A lysine on a helix of the target, dimethylargininase, meets the starting 65-residue minibinder through packing, a salt bridge and a hydrogen bond to its backbone. Beside it lies a largely hydrophobic set of strands, one of which pairs with the binder's third strand. All structures and binding effects here come from computation, not experiment.

Target: DGVPGVEAMKRVLESLNLNMVEMVDENATLDGGDVLFTGREFFVGLSKRTNQRGAEILADTFKDYAVSTVPVHDSLHLKSFCSMAGPNLIAIGSSEAAQKALKTMQQMSDHRYDKLTVPDDAAANCIYLNIPSKGHVLLHRAPEEYPESAKVFEKLKDHMLIPIANTELEKVDGALTCCSVLINKTSEL

Starting design: MRFVYDKERDSARVELGEDDEDLTIYMFKSDEALMGVVYSEREDKIYIYIYDKEKGTITEQVNDA

Backbone model:
């Protein structure tokens, strides 16, 4: 249970180092906003800020996980219209671009993900956490800005839903999920 | 508990007080901000901290489970 320490620190540093890859390889670009990790595999948006070489370096870094690329247009990132909303659930925007990207991801994967379609592409950018002692938690865009999409998230009865102001979620846009650290008074950190 | 930004390392940490126990902490980092999500099992509450690097401010949102 208490698994922090060196291994947890190493995983946090490896996540941060993915953003540093662009500095080491002059031909590679990789924006965290283009990286979707489902818990099973990676999907990498090919955008103006992420190229094929960047996706290859990600695959070389995480050899145990398949990495598939998805074209992303119009100066968007992959996470501009999709993210995880559950252990097997992809939140996805309703636009033609979002739906095309989802179709591509489903065609490239051996695994079938459930989908949660929201009317506002931007609202599909949410943060899902599976907290061992609590369960499913979803941080999502506040209903004041995206009321129709918030109604869709409210259908998730097994989740603790936390609305976050859009301006606050934008600040962490593109962040990769860091590893968790469990802390208690009796932990052997 | 306190959410603290370390300017030298461009990192954040959660400093624990005497009453802070049984916490699960998730940390997120971007070019613009650092975010901490803290679940307190004892209180059954989720604390969300965001340090804005441009403004130099920390916001806190507390959510009851």
């Amino acid at each position: 249970d208490g698994v922090p320490g060196v291994e947890a620190m190493k995983r946090v540093l490896e996540s941060l180092n993915l953003n540093m890859v662009e500095m080491v390889d002059e031909n590679a670009t990789l924006d965290g906003g283009d990286v979707l990790f489902t818990g099973r595999e990676f999907f990498v948006g090919l955008s103006k800020r992420t190229n094929q070489r960047g996706a290859e370096i990600l695959a070389d870094t995480f050899k145990d996980y398949a990495v598939s690329t998805v074209p992303v247009h119009d100066s968007l990132h992959l996470k501009s219209f999709c993210s995880m909303a559950g252990p097997n659930l992809i939140a996805i925007g309703s636009s033609e671009a979002a739906q095309k990207a989802l179709k591509t991801m489903q065609q490239m994967s051996d695994h079938r993900y459930d989908k949660l379609t929201v009317p506002d592409d931007a609202a599909a950018n949410c943060i899902y956490l599976n907290i061992p002692s609590k369960g499913h938690v979803l941080l999502h865009r506040a209903p004041e800005e995206y009321p129709e999409s918030a109604k869709v998230f409210e259908k998730l009865k097994d989740h603790m839903l936390i609305p976050i102001a859009n301006t606050e979620l934008e600040k962490v846009d593109g962040a990769l999920t860091c590893c968790s650290v469990l802390i208690n008074k009796t932990s052997e950190l | 508990m306190r959410f603290v930004y370390d300017k030298e390392r461009d990192s954040a940490r959660v400093e624990l007080g005497e009453d802070d126990e049984d916490l699960t902490i998730y940390m997120f980092k971007s070019d613009e901000a650092l975010m901490g999500v803290v679940y307190s099992e004892r209180e059954d509450k989720i604390y969300i901290y965001i340090y804005d690097k441009e403004k130099g401010t920390i916001t806190e949102q507390v959510n009851d489970a």

That lysine is K171. Residues numbered above 65 always belong to the target, and lower numbers are the binder's unless marked otherwise.

The first variant is L23A/Y26E. L23 pairs with the I183 backbone, while Y26 lies against L129, I131 and S180 and hydrogen-bonds to the N130 backbone. Predicted affinity decreases. A23 keeps the pairing, but E26 loses I131 and N130, and the pose shifts. Despite a new bond to S180, a carboxylate probably suits this greasy patch poorly.

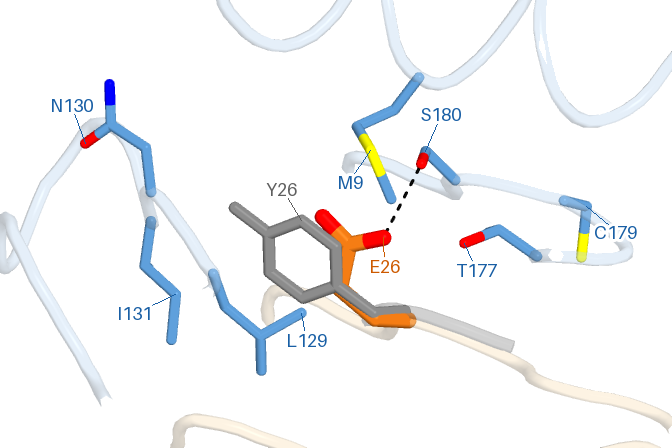
Y26E near target L129, I131 and S180, with the old side chain gray, the new one orange and target residues blue. Here and below, any dashes link polar atoms that lie close in one sampled model; the discussion ignores those that don't recur across predictions.

G17Q/E21L alters a loop where G17 has no lasting contact and E21 rests on K185. Predicted affinity is essentially unchanged. Q17 finds no partner and L21 only grazes K185, suggesting that this packing contributes little.

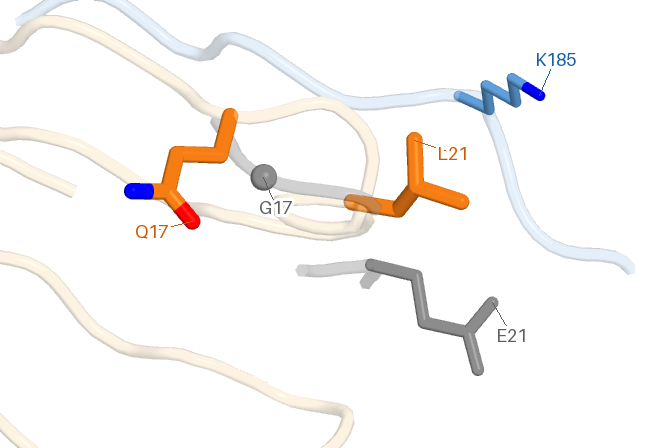
E21L and G17Q beside target K185.

In D20E/M27E/D44H, D20 starts without a steady partner, M27 brushes C178 and C179, and D44 forms a salt bridge with K134. The variant ranks about level with the working design. E20 and E27 add nothing firm, and H44 gives up the salt bridge, which therefore looks dispensable.

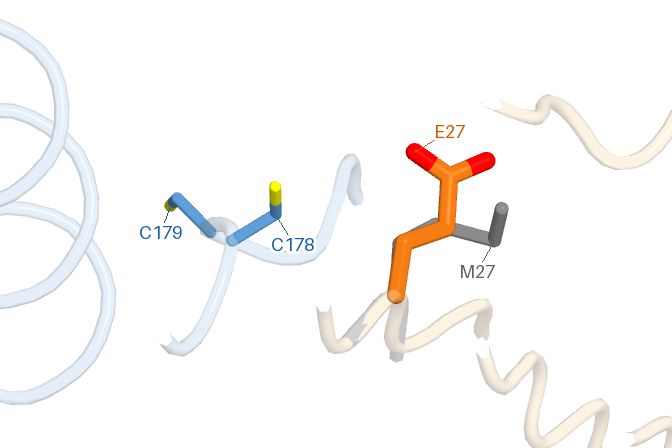
M27E beside target C178 and C179.

E21W/S30D/D44Y revisits the K185 and K134 contacts and replaces S30, which bonds to the K171 backbone and touches V172. Predicted affinity is lower. W21 still meets K185, and Y44 has no partner. D30 loses the serine's contacts and sits near target D31 and D173, making repulsion a likely cause.

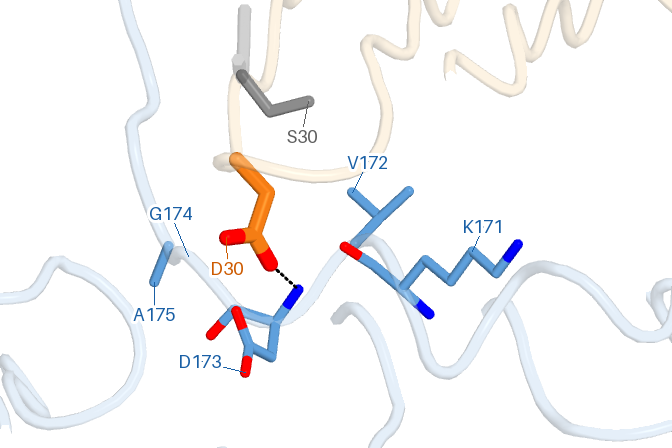
S30D among target K171, V172 and D173.

Y26P/N63G removes the tyrosine from the L129/I131 patch and the asparagine that leans on I162. This is predicted to destabilize the complex severely. Both replacements make only glancing contact, the pose moves, and D22 and L23 unpair from I183. Proline, lacking an amide hydrogen, plausibly disrupts the pairing strand.

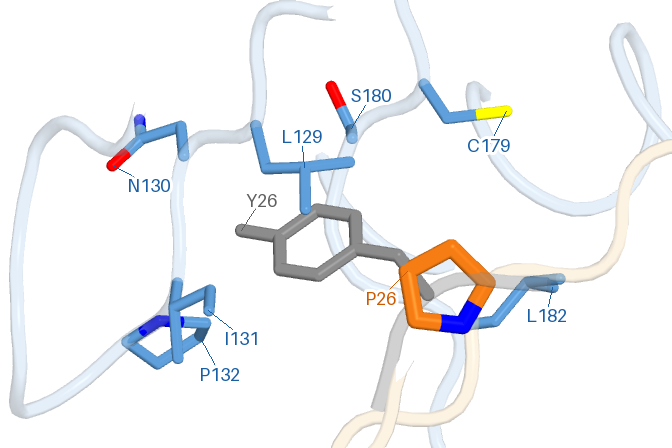
Y26P with target L129, I131 and L182.

I25L/Y26V/K29E stays on that strand, where I25 pairs with V181 and packs against I183, Y26 covers its patch, and K29 skims A175. Predicted affinity holds steady. L25 retains only the pairing and V26 only L129, but new backbone bonds, E29 to L176 and M27 to C178, may compensate.

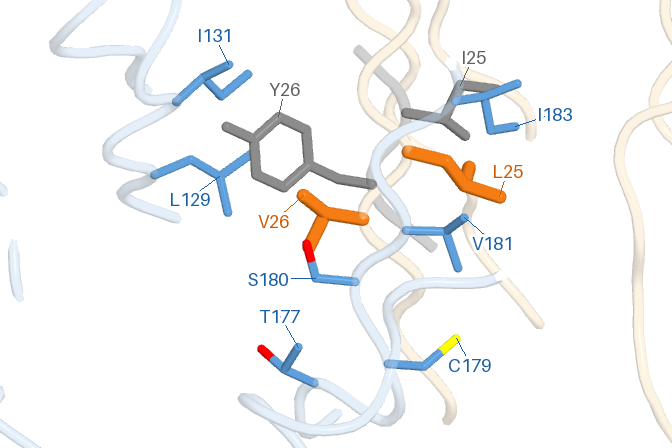
Y26V and I25L near target L129, I131, V181 and I183.

Next is D22N/E32L/T59S. D22 pairs with I183, E32 lies just at the edge of E170 and K171, and T59 grazes E168. Predicted affinity increases, and this becomes the working design. N22 preserves the pairing, L32 packs against K171, and S59 hydrogen-bonds to E168. Leucine probably suits the lysine's aliphatic stem, and shedding two acids may help, though no change is isolated.

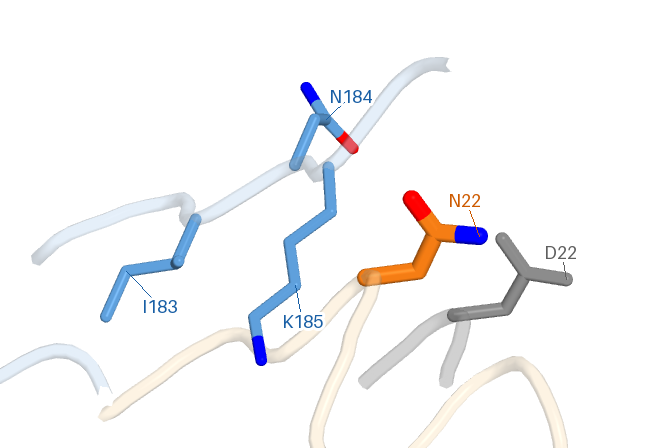
D22N alongside target I183, N184 and K185.

G17D/N22D/Y39E changes G17, now backbone-bonded to K185, the N22 that pairs with I183, and Y39, which lies over I131, S133 and K134. The variant ranks lower. E39 bonds to S133 and forms a salt bridge with K134, yet D17 and D22 lose their partners, the pose shifts, and M27 unpairs from C179. The lost backbone bonds seem to outweigh the new charge pair.

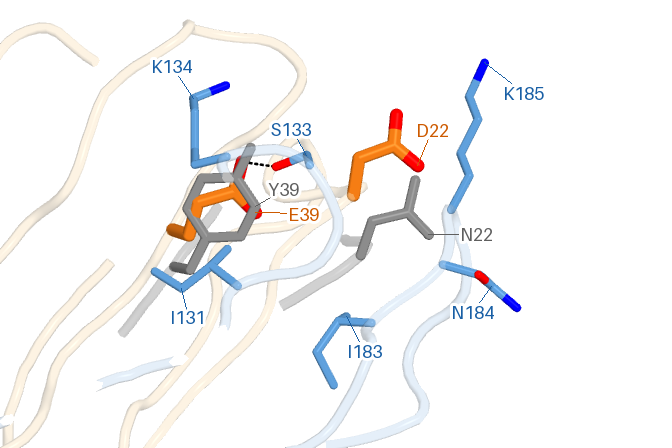
Y39E and N22D with target S133, K134 and I183.

D44E/I48V/N63Y involves the K134 salt bridge, I48's packing against L139, I162 and I164, and N63's contact with I162. Predicted affinity falls. E44 loses the bridge and V48 scarcely reaches its neighbors. Y63 keeps I162 and bonds to the P163 backbone, but the hydrogen bonds from S59 and Q61 disappear. Underfilling the hydrophobic surface is one likely cost.

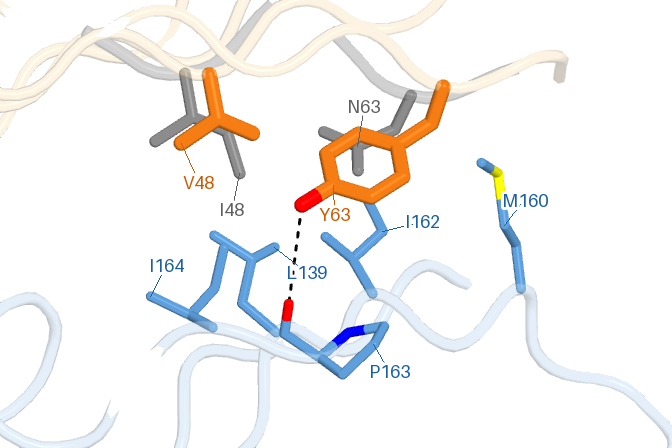
N63Y and I48V against target L139, I162 and P163.

In E15R/E18S/L23Q, E15 has no steady contact, E18 makes a backbone bond to K185, and L23 pairs with I183. The changes are predicted to destabilize the complex. R15 and S18 have no partners, D20 loses its own bond to K185, and Q23 pairs with L182 instead, suggesting a disturbed strand end.

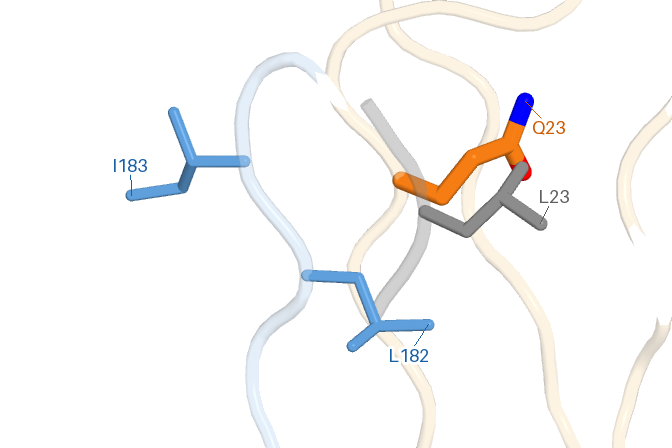
L23Q beside target L182 and I183.

Y39E/E41T replaces the tyrosine over I131, S133 and K134, along with a glutamate that brushes S133. It ranks far lower. No reliable pose emerges, so contacts cannot explain the result, although both variants carrying E39 have lost ground.

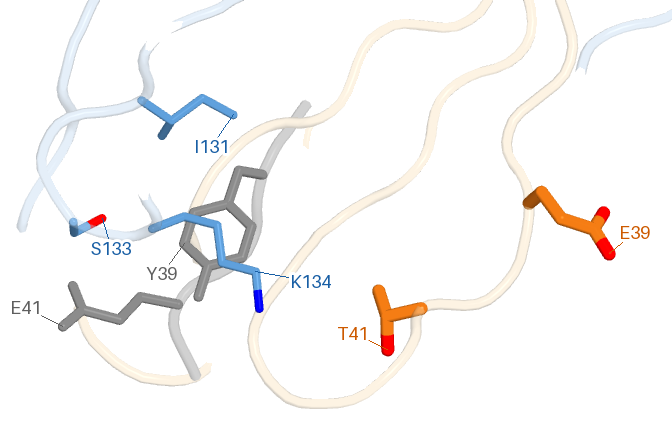
Y39E and E41T, overlaid on the working design's pose, near target I131, S133 and K134.

L16W/K29W/A65F enlarges three residues: L16 rests on I183, K29 skims A175, L176 and C178, and A65 touches K134 and M160. Predicted affinity drops sharply. W16 adds K185, W29 reaches target P4 and F65 adds V137, but the contacts of D20 with K185, T24 with I131 and Y39 with S133 vanish. The bulk may prevent the binder from seating well.

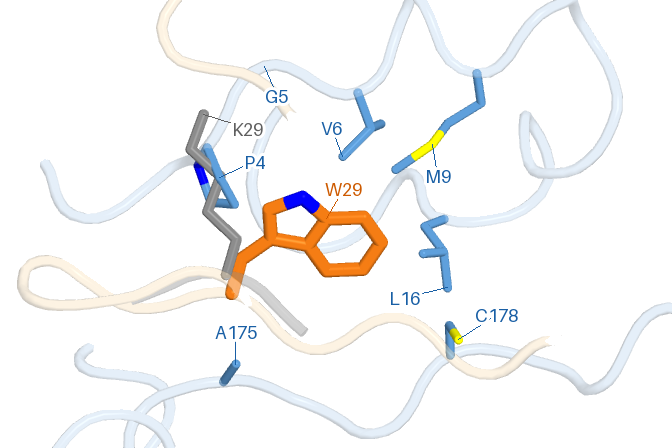
K29W near target P4, A175 and C178.

L16P/Y39S replaces the leucine on I183 and the tyrosine spanning I131, S133 and K134. Predicted affinity is higher, and both changes are carried forward. P16 has no steady contact and D44 loses its salt bridge, but K134 now hydrogen-bonds with S39 and the backbones of S40 and E43, and packs against I46. The small serine probably lets the lysine settle in, though proline's share is unknown.

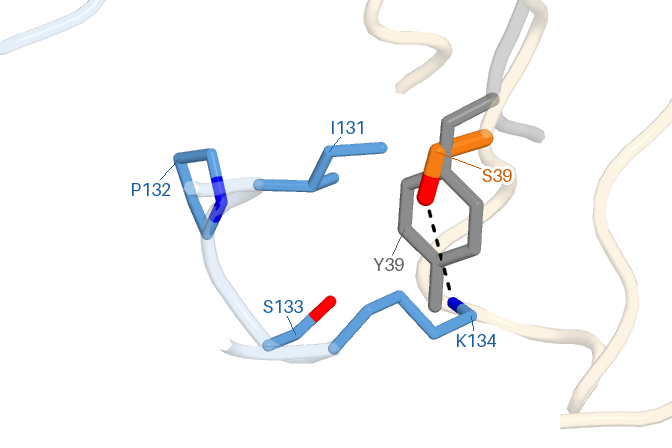
Y39S beside target I131, S133 and K134.

Y26I/A33F/N63S alters the residues packing on the L129/I131 patch, K171 and I162, respectively. Predicted affinity decreases greatly. I26 touches L129 and target M9, while F33 and S63 keep the old partners, but the pose shifts and both S30 and L32 let go of K171. Since valine was tolerated at 26, crowding by F33 is a reasonable suspect.

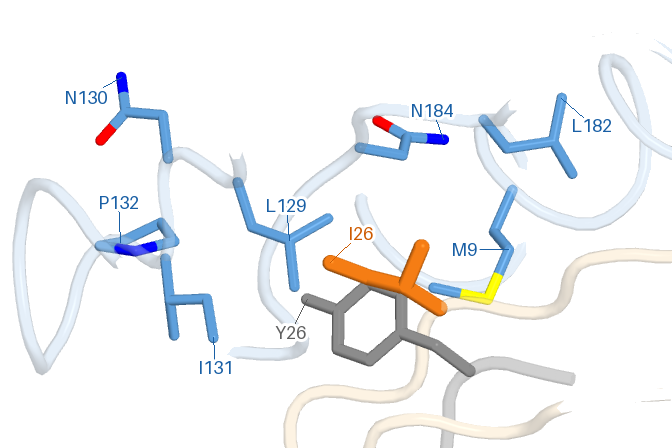
Y26I with target M9, L129 and I131.

Y26F/S30E/Q61M removes the hydroxyl from the tyrosine on L129 and replaces S30 and Q61, which bond to the backbones of K171 and P163. Predicted affinity is much lower, and the binder has no dependable placement. There are no contacts to read, but E30 may repeat the repulsion suspected for D30, and methionine cannot reproduce glutamine's hydrogen bonding.

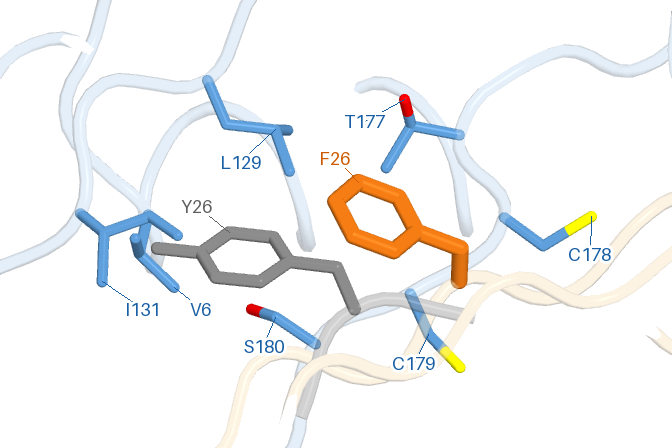
Y26F, overlaid on the working design's pose, near target L129, I131 and S180.

G17Q/E43Q/N63V changes G17 and E43, whose backbones bond to K185 and K134, and N63 on I162. This variant ranks lower. V63 keeps I162, but neither glutamine holds its contact, and S39 and S40 also release K134. G17Q was tolerated before G17 had a partner, so these lost loop bonds may explain the decline.

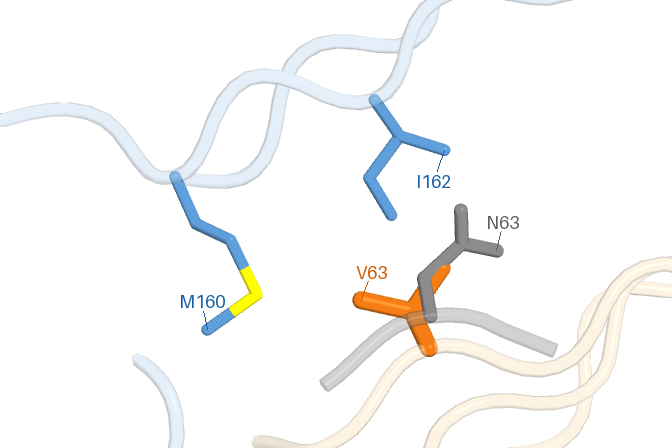
N63V beside target M160 and I162.

The best design overall carries L16P/D22N/E32L/Y39S/T59S, with a confidently modelled interface and a far higher predicted affinity than the start.

Final design: MRFVYDKERDSARVEPGEDDENLTIYMFKSDLALMGVVSSEREDKIYIYIYDKEKGTISEQVNDA

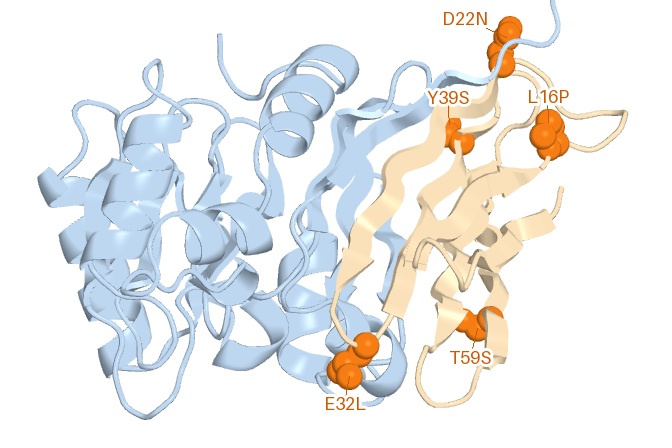
The final complex, with the target pale blue, the binder pale orange and side chains that differ from the start as orange spheres.

The predictions favor a binder whose third strand pairs with the target, I25 with V181 and M27 with C178 and C179, while Y26, F28, M35, V37, I46 and I48 cover the hydrophobic surface around I127, L129, I131, L139 and I162. Tyrosine is the safest choice at 26, although valine passes alongside extra backbone bonds. Around K171, they favor serine at 30, leucine at 32, a small residue at 33 and aspartate at 52. Serine at 39 and the neighboring backbone hold K134, the loop at 17 to 21 holds K185, and polar S59 and Q61 meet E168 and P163.

The predictions argue against acids at 26, 30 or 39, proline within the pairing strand, a shorter side chain at 48 and added aromatic bulk at the rim. Because changes always come in groups, these single-position preferences remain inferences.